Interviewer: The target is an RcnB family protein from Sphingomonas rhizophila: MSRVFRETRRDMTVRDRWNSDWRNDRRYDWRRYRDYNRSLFYLGSYYDPFGYGYNRFQIGWSLWPSYYGQNYWINDPWQYRLPPAYGPYRWVRYWDDALLVNVYTGEVVDVLYSFFW

The starting nanobody, numbered sequentially along its chain, is: EVQLVESGGGLVQPGGSLRLSCAASGRSISTYNVGWFRQAPGQEREFVALISRSGYKTDYSDSAKGRFTISRDNAKNTVYLQMNSLKPEDTGVYFCAAGRGPSLHFAYWGQGTQVTVSS

Predicted starting complex, target first:
């Protein structure tokens, strides 16, 4: 991971810093929930805004703005047993992944790979 | 390896225009996504504009939309940033960057060109 990405937006994200402690909260046991609700997690075709294939985004990377446009937002994270996003963050669909993105900077601060079918 | 050199920066009055150039060498720029970034004194580097490798898709920061236009001339192996209606807050060092993936984590960067907008 590049040092440039680690240093960008430091002052803005400190106040609204996301943490991954939700993963230990049994309310958000999405893996078990998904096993019993498989059809809910099948979202159908994904339209890549640039016509590209899948790229495995990592925490600390910044997305191009079109990837986190409102059409890609997961409007009800609880539907998938994800925690609510707050401050500058929104859960975003990317192919079969769920990404938590700072919509001000494009930075990925959390990711669930292969979350959808 | 692609090498990138920015040019076209300078001093301009508010409301003026500049066209920045990002000349590539070593490899064809047509195989890369190219972005422009800027860094003002005391600020973090920020995204300005992006053009896809195909040349058909662009993205802009909110501050750039409607004023800046990114374009590509593959015959000259060059990417441009046309900056219109310039404001003092556009002042900074402008960098072009190139990469293959759909993220702002670009592998190749130029050295930058200074843009100063002041009366």
């Amino acid at each position: 991971m590049s040092r440039v990405f680690r240093e960008t937006r430091r002052d803005m994200t400190v106040r609204d810093r996301w943490n991954s402690d939700w993963r230990n909260d049994r309310r958000y046991d999405w893996r078990r929930y998904r096993d019993y609700n498989r059809s809910l997690f099948y979202l159908g075709s994904y339209y890549d805004p640039f016509g590209y294939g899948y790229n495995r985004f990592q925490i600390g990377w910044s997305l191009w703005p079109s990837y986190y446009g409102q059409n890609y937002w997961i409007n009800d994270p609880w539907q998938y047993r994800l925690p609510p996003a707050y401050g500058p963050y929104r859960w975003v669909r990317y192919w079969d992944d769920a990404l938590l993105v700072n919509v001000y900077t494009g930075e990925v601060v959390d990711v669930l790979y292969s979350f959808f079918w | 390896e692609v090498q990138l050199v920015e040019s076209g920066g300078g001093l301009v009055q508010p409301g003026g225009s500049l066209r920045l150039s990002c000349a590539a060498s070593g490899r064809s720029i047509s195989t890369y996504n190219v972005g422009w970034f800027r860094q003002a004194p005391g600020q973090e580097r920020e995204f300005v504009a992006l053009i896809s490798r195909s040349g058909y898709k662009t993205d802009y920061s909110d501050s750039a939309k409607g004023r800046f236009t990114i374009s590509r001339d593959n015959a000259k192996n060059t990417v441009y940033l046309q900056m219109n209606s310039l404001k003092p807050e556009d002042t900074g060092v402008y960098f072009c960057a190139a990469g293959r993936g759909p993220s702002l984590h670009f592998a190749y960067w130029g050295q930058g060109t200074q843009v100063t907008v002041s009366s």

Designer: All structures and outcomes here are computed predictions, untested by experiment.

Interviewer: The binder's Asp59, in CDR2, has no known contacts, since the starting design has no reliable pose. Before I order Asp59Lys, is it predicted to hurt binding?

Designer: Yes, predicted binding suffers. The charge reversal leaves the pose uncertain, so no contact explains the loss.

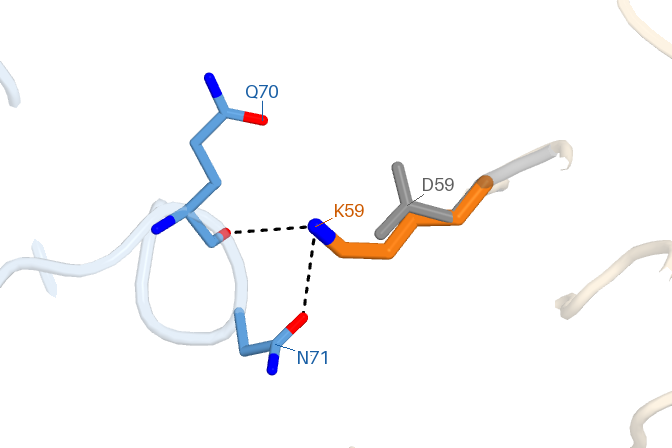
Asp59Lys near target Gln70 and Asn71, with the old binder overlaid on the new pose; old side chains are gray, new ones orange and target residues blue. The close-ups each come from a single predicted structure, whose polar contacts are dashed; the description keeps to bonds found in a majority of the models.

Interviewer: Ser52 in the binder's CDR2 and Gly101 in CDR3 also lack known partners. Is Ser52Met + Gly101Thr a stronger predicted binder than the running best?

Designer: No, weaker. Both add bulk without settling the pose, and I can't separate their effects.

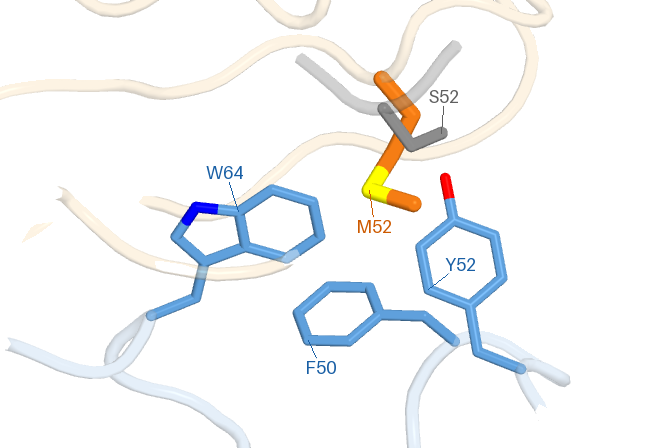
Ser52Met with target Phe50, Tyr52 and Trp64.

Interviewer: Back at the binder's unplaced Asp59, what is the expected outcome of Asp59Asn?

Designer: Probably diminished binding, still without a dependable pose. Asparagine keeps the size but drops the charge, which hints that the carboxylate is useful.

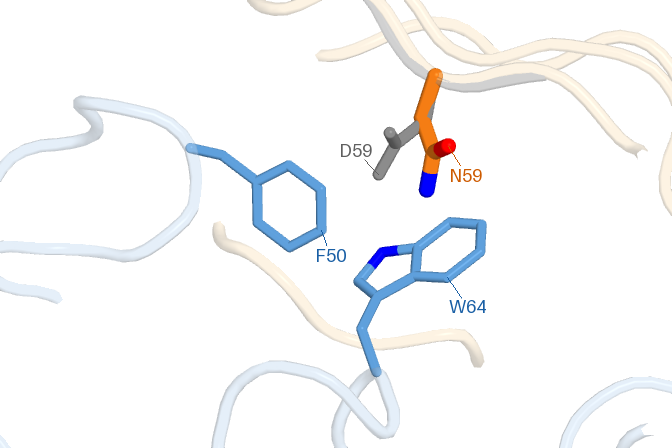
Asp59Asn near target Phe50 and Trp64, with the old binder overlaid on the new pose.

Interviewer: The binder's Leu104, in CDR3, has no established contacts. Would Leu104Val make a stronger or weaker binder?

Designer: Weaker, by prediction. Valine is shorter and branches nearer the backbone, but the placement is too uncertain to say why that matters.

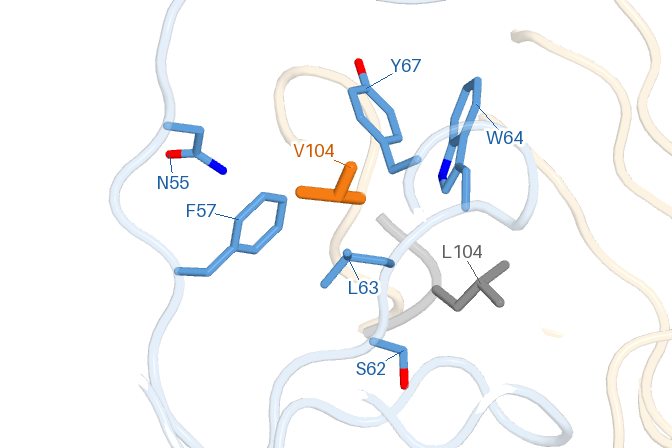
Leu104Val near target Ser62, Leu63 and Trp64, with the old binder overlaid on the new pose.

Interviewer: Its neighbor His105 is equally unplaced. Should I expect Leu104Val + His105Leu to hurt binding?

Designer: Yes, predicted binding falls, and no reliable pose emerges. The added leucine doesn't rescue the valine variant, so the starting design remains the running best.

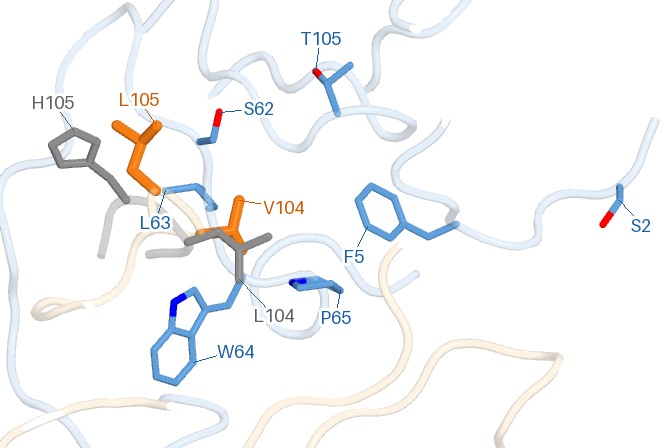
Leu104Val + His105Leu with target Ser62, Leu63, Trp64 and Pro65.

Interviewer: The binder's Gly101 has no side chain and no known partner. Is Gly101Arg predicted to beat the running best?

Designer: Yes, it is far stronger in the predictions and becomes the running best. A confident pose appears, with Arg101 against the target's Trp61. Arginine's long chain and flat, charged tip suit an aromatic ring, and replacing glycine may also steady CDR3.

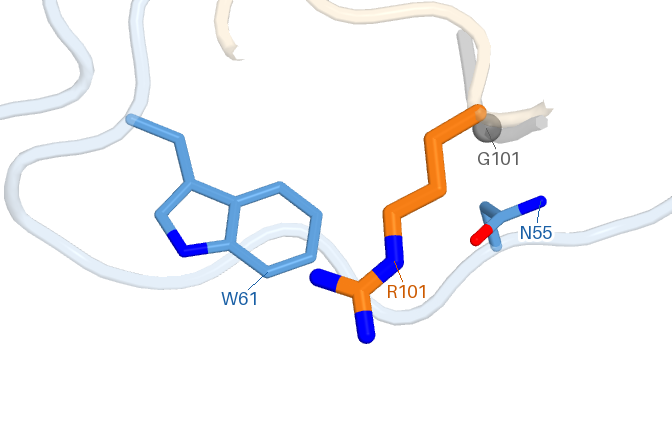
Gly101Arg with target Asn55 and Trp61.

Interviewer: In that pose, the binder's Asp59 touches target Phe50, Pro65 and Ser66, hydrogen bonding to both the backbone and side chain of Ser66. What is the expected outcome of Asp59Ile?

Designer: Probably much diminished binding, and the pose becomes unreliable. Ser66 lies near the start of a short helix, where a carboxylate is well suited to accepting hydrogen bonds. Isoleucine's side chain can make none.

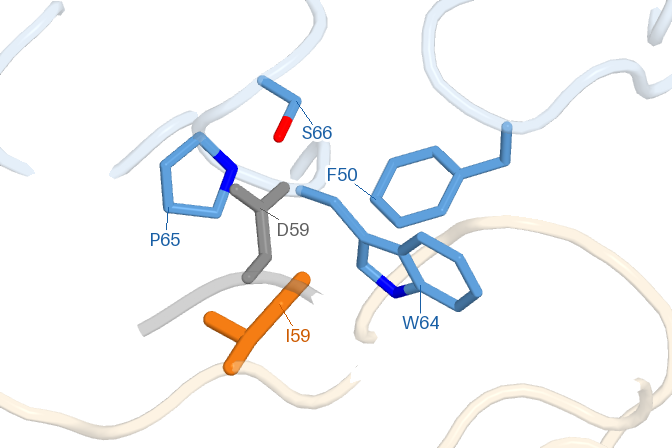
Asp59Ile with target Phe50, Trp64, Pro65 and Ser66.

Interviewer: With binder Asp59 holding target Ser66 and binder Arg101 on target Trp61, would Asp59Arg + Arg101Tyr be stronger or weaker?

Designer: Far weaker, as modelled, with no trustworthy pose. Losing the aspartate could be enough, so this doesn't tell us whether tyrosine can serve at 101.

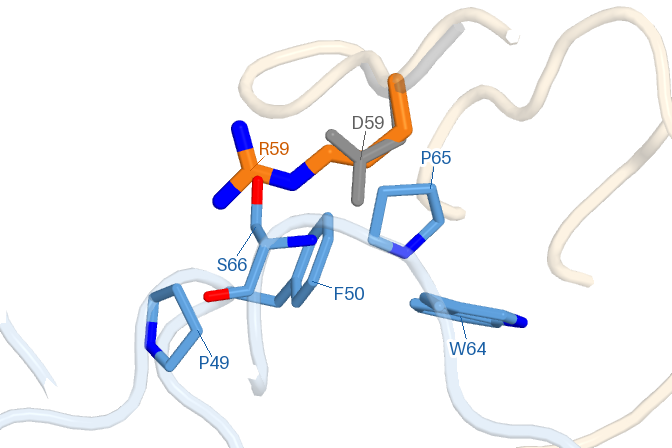
Asp59Arg near target Phe50, Pro65 and Ser66, with the variant overlaid on the earlier pose.

Interviewer: The binder's Ser54, in CDR2, grazes target Tyr52, and its Ser103, in CDR3, hydrogen bonds through its backbone to target Trp64. Before I order Ser54Pro + Ser103Asn, is it predicted to hurt?

Designer: No, it helps predicted binding, and both mutations join the running best. Pro54 rests against Tyr52, while Asn103 keeps the backbone bond and adds contact with target Trp61. Elsewhere, binder Ser52 now meets Trp64, and binder His105 bonds to the backbone of target Gly60. Proline rings sit well on aromatics, so fuller packing is a plausible reason, though neither mutation can take the credit alone.

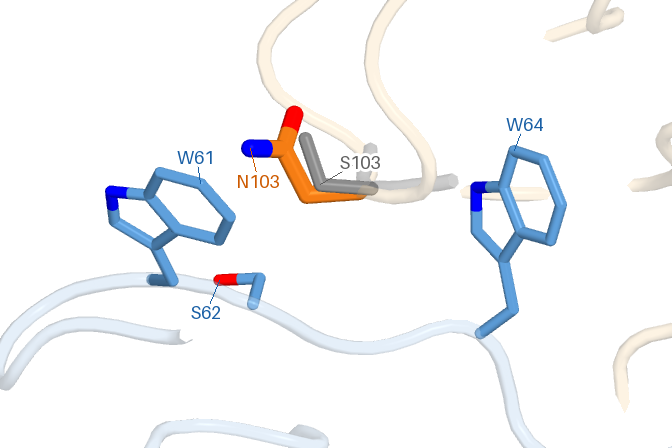
Ser103Asn with target Trp61, Ser62 and Trp64.

Interviewer: The binder's Asn33, in CDR1, hydrogen bonds to target Tyr52 and touches Trp64, while its Asn103 contacts Trp61 and Trp64. Is Asn33Leu + Asn103Leu a stronger predicted binder?

Designer: No, far weaker, and confidence in the pose is lost. Leucine is similar in size but couldn't keep the side-chain bond to Tyr52. That may be the cost, although either mutation could be responsible.

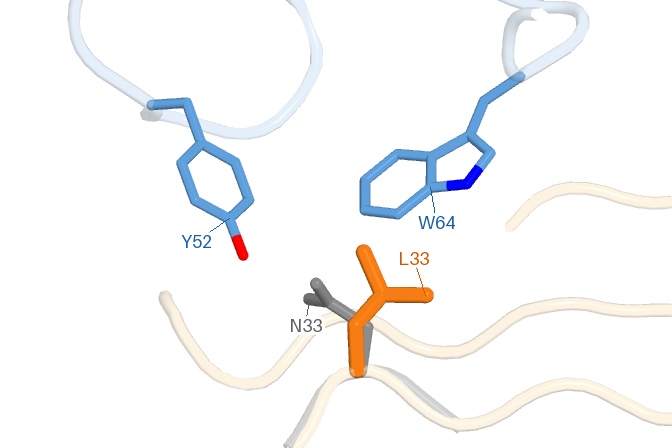
Asn33Leu near target Tyr52 and Trp64, with the variant overlaid on the earlier pose.

Interviewer: Binder Asp59 still bonds to target Ser66, beside Phe50 and Pro65. What do you expect from Asp59Thr?

Designer: Probably much poorer binding, with no settled pose. A lone neutral hydroxyl apparently can't replace the two charged oxygens of a carboxylate.

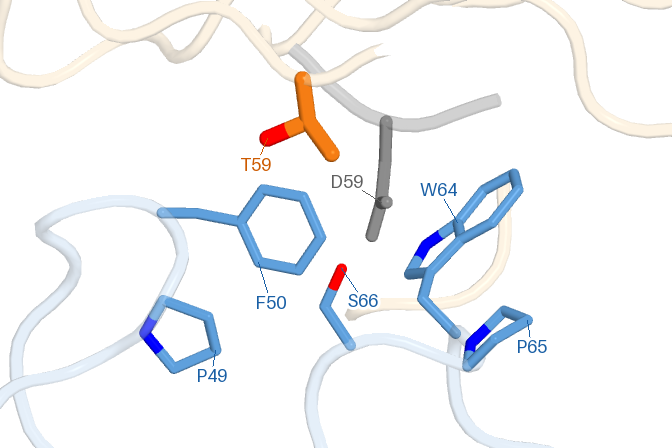
Asp59Thr with target Phe50, Trp64, Pro65 and Ser66.

Interviewer: And if Asp59Ser replaced that same partner of target Ser66, would the binder be stronger or weaker?

Designer: Far weaker in the predictions, again without a reliable pose. Serine lacks threonine's branch, so crowding alone is an unlikely explanation. Every replacement tried here removes the negative charge, which seems the likeliest common cause.

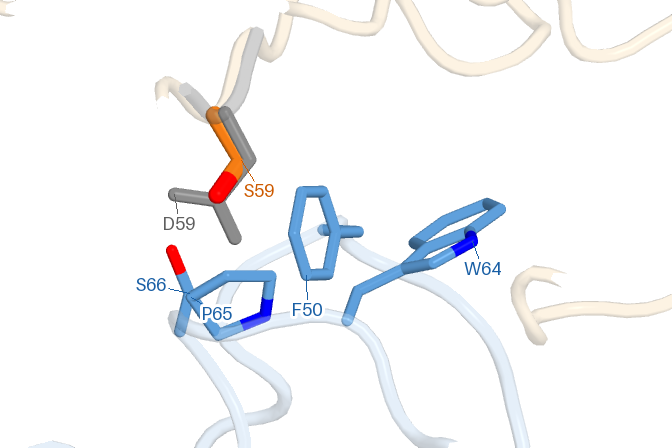
Asp59Ser with target Phe50, Trp64, Pro65 and Ser66.

Interviewer: The binder's Pro54 lies against target Tyr52. Before Pro54Arg goes on the order sheet, is it expected to hurt binding?

Designer: Yes, predicted binding suffers badly. Arg54 still touches Tyr52 and adds a hydrogen bond to the backbone of target Gly51, but the pose shifts. Binder Ser52, Arg101 and Pro102 lose contact with target Trp64, Trp61 and Phe57, respectively. The new bond seems poor compensation for that packing.

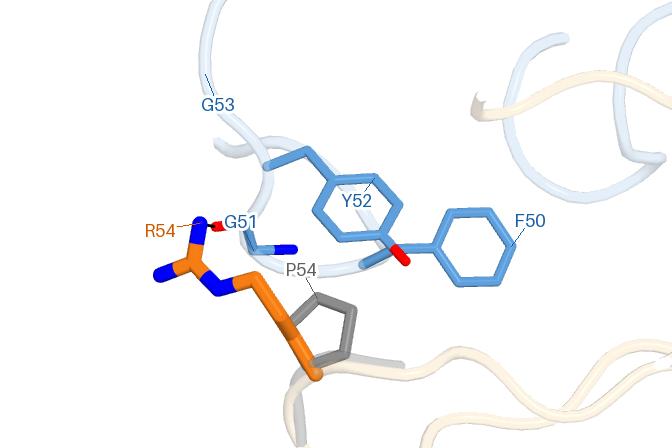
Pro54Arg near target Phe50, Gly51, Tyr52 and Gly53, with the old binder overlaid on the new pose.

Interviewer: The binder's Pro102, in CDR3, nestles among target Tyr52, Asn55, Phe57, Trp64 and Tyr67. Is Pro102Ser predicted to bind more strongly than the running best?

Designer: No, far more weakly, and the pose turns uncertain. Proline probably both fills this aromatic hollow and holds the loop in shape. Small, polar, flexible serine is poorly suited to either job.

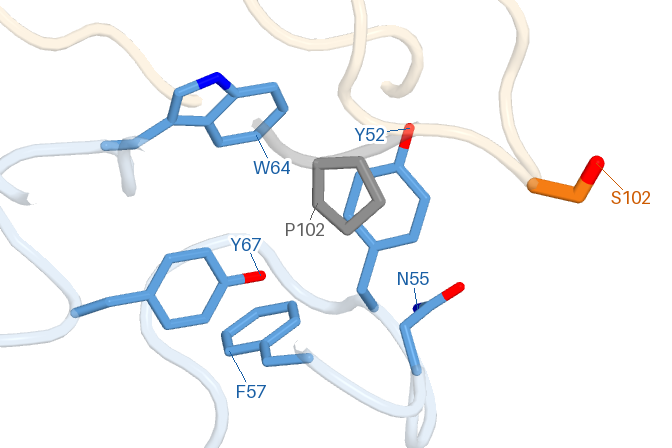
Pro102Ser near target Tyr52, Asn55, Phe57, Trp64 and Tyr67, with the variant overlaid on the earlier pose.

Interviewer: The binder's His105 touches target Trp61 and hydrogen bonds to the backbones of Gly60 and Ser62. What is the expected outcome of His105Asn?

Designer: Probably improved binding, and it becomes the running best. Asn105 keeps only the bond to the Ser62 backbone, so the contacts don't explain the gain. Perhaps the smaller amide makes that bond with less strain.

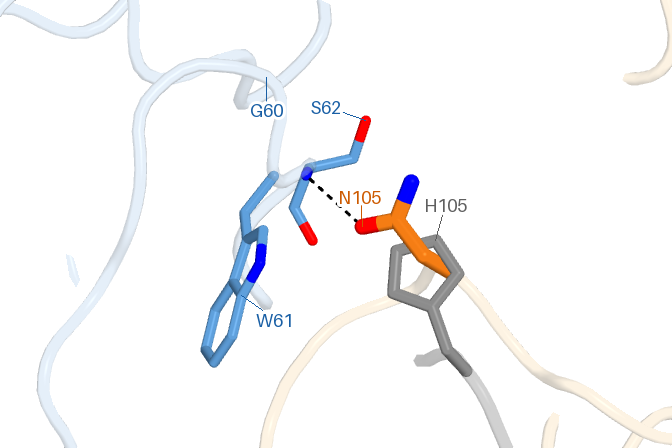
His105Asn with target Gly60, Trp61 and Ser62.

Interviewer: The binder's Phe106, in CDR3, only brushes target Trp64. Would you call Phe106Tyr stronger or weaker?

Designer: Far weaker, by prediction, even though Tyr106 gains a hydrogen bond to Trp64. The contacts don't account for that. The hydroxyl may crowd the site or be costly to pull away from water.

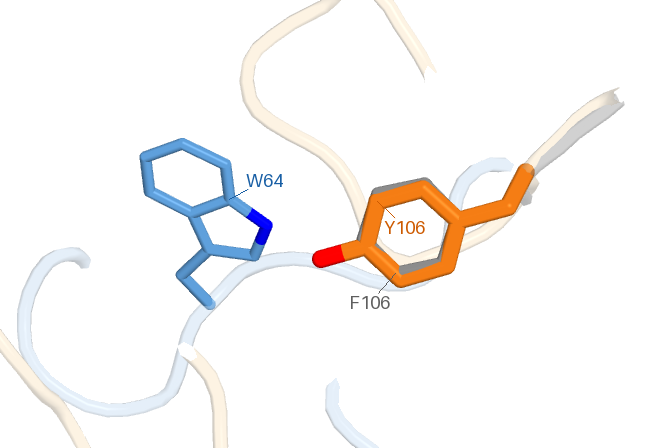
Phe106Tyr with target Trp64.

Interviewer: Binder Ser52 rests on target Trp64, which binder Phe106 still just reaches. Before I order Ser52Asn + Phe106Trp, is it predicted to hurt?

Designer: Yes, predicted binding drops sharply and no dependable pose remains. Both side chains grow beside the same tryptophan, so crowding is plausible, but I can't assign it to either one.

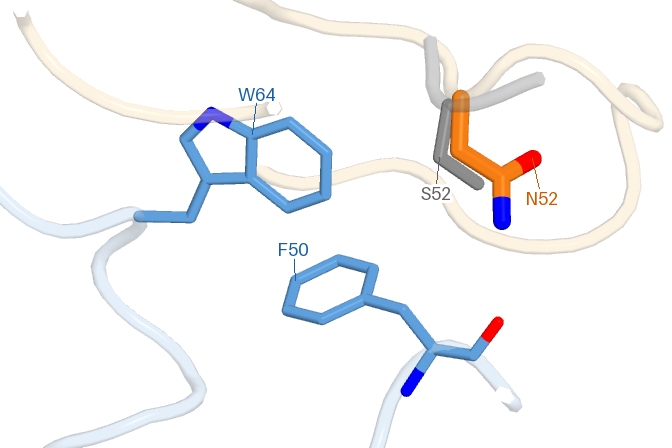
Ser52Asn near target Phe50 and Trp64, with the variant overlaid on the earlier pose.

Interviewer: Which design is best overall?

Designer: The one carrying Ser54Pro + Gly101Arg + Ser103Asn + His105Asn. It has a confident interface and is predicted to bind far better than the start: EVQLVESGGGLVQPGGSLRLSCAASGRSISTYNVGWFRQAPGQEREFVALISRPGYKTDYSDSAKGRFTISRDNAKNTVYLQMNSLKPEDTGVYFCAAGRRPNLNFAYWGQGTQVTVSS

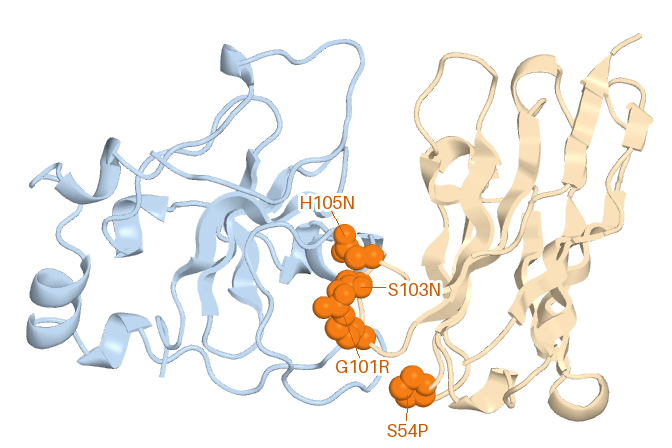
The whole final complex, with the target pale blue, the binder pale orange and side chains that differ from the start as orange spheres.

Interviewer: What does this target want from a binder?

Designer: The predictions favor close packing against its aromatic loop residues, secured by a few well-placed hydrogen bonds. In the binder's CDR3, they favor arginine at 101 against target Trp61 and proline at 102 among target Tyr52, Phe57 and Trp64. Binder Leu104 lies along target Ser62, Leu63 and Trp64, pairing backbone to backbone with Ser62. Asparagines flank it, with 103 on Trp61 and 105 bonding to the Ser62 backbone.

Outside CDR3, they favor aspartate at 59 for target Ser66, and compact proline at 54 and polar asparagine at 33 for target Tyr52, though the gain from Pro54 and Asn103 is known only as a pair. Binder Leu50 and Ser52 also cover target Trp64, while binder Lys57 meets target Phe50 and framework Phe47 meets target Pro65.

They argue against replacing the binder's Asp59 or Pro102, and suggest caution with larger side chains at 52, 54 and 106. An extra hydrogen bond isn't enough reason to keep a mutation, since Arg54 and Tyr106 each add one and are predicted to bind far worse.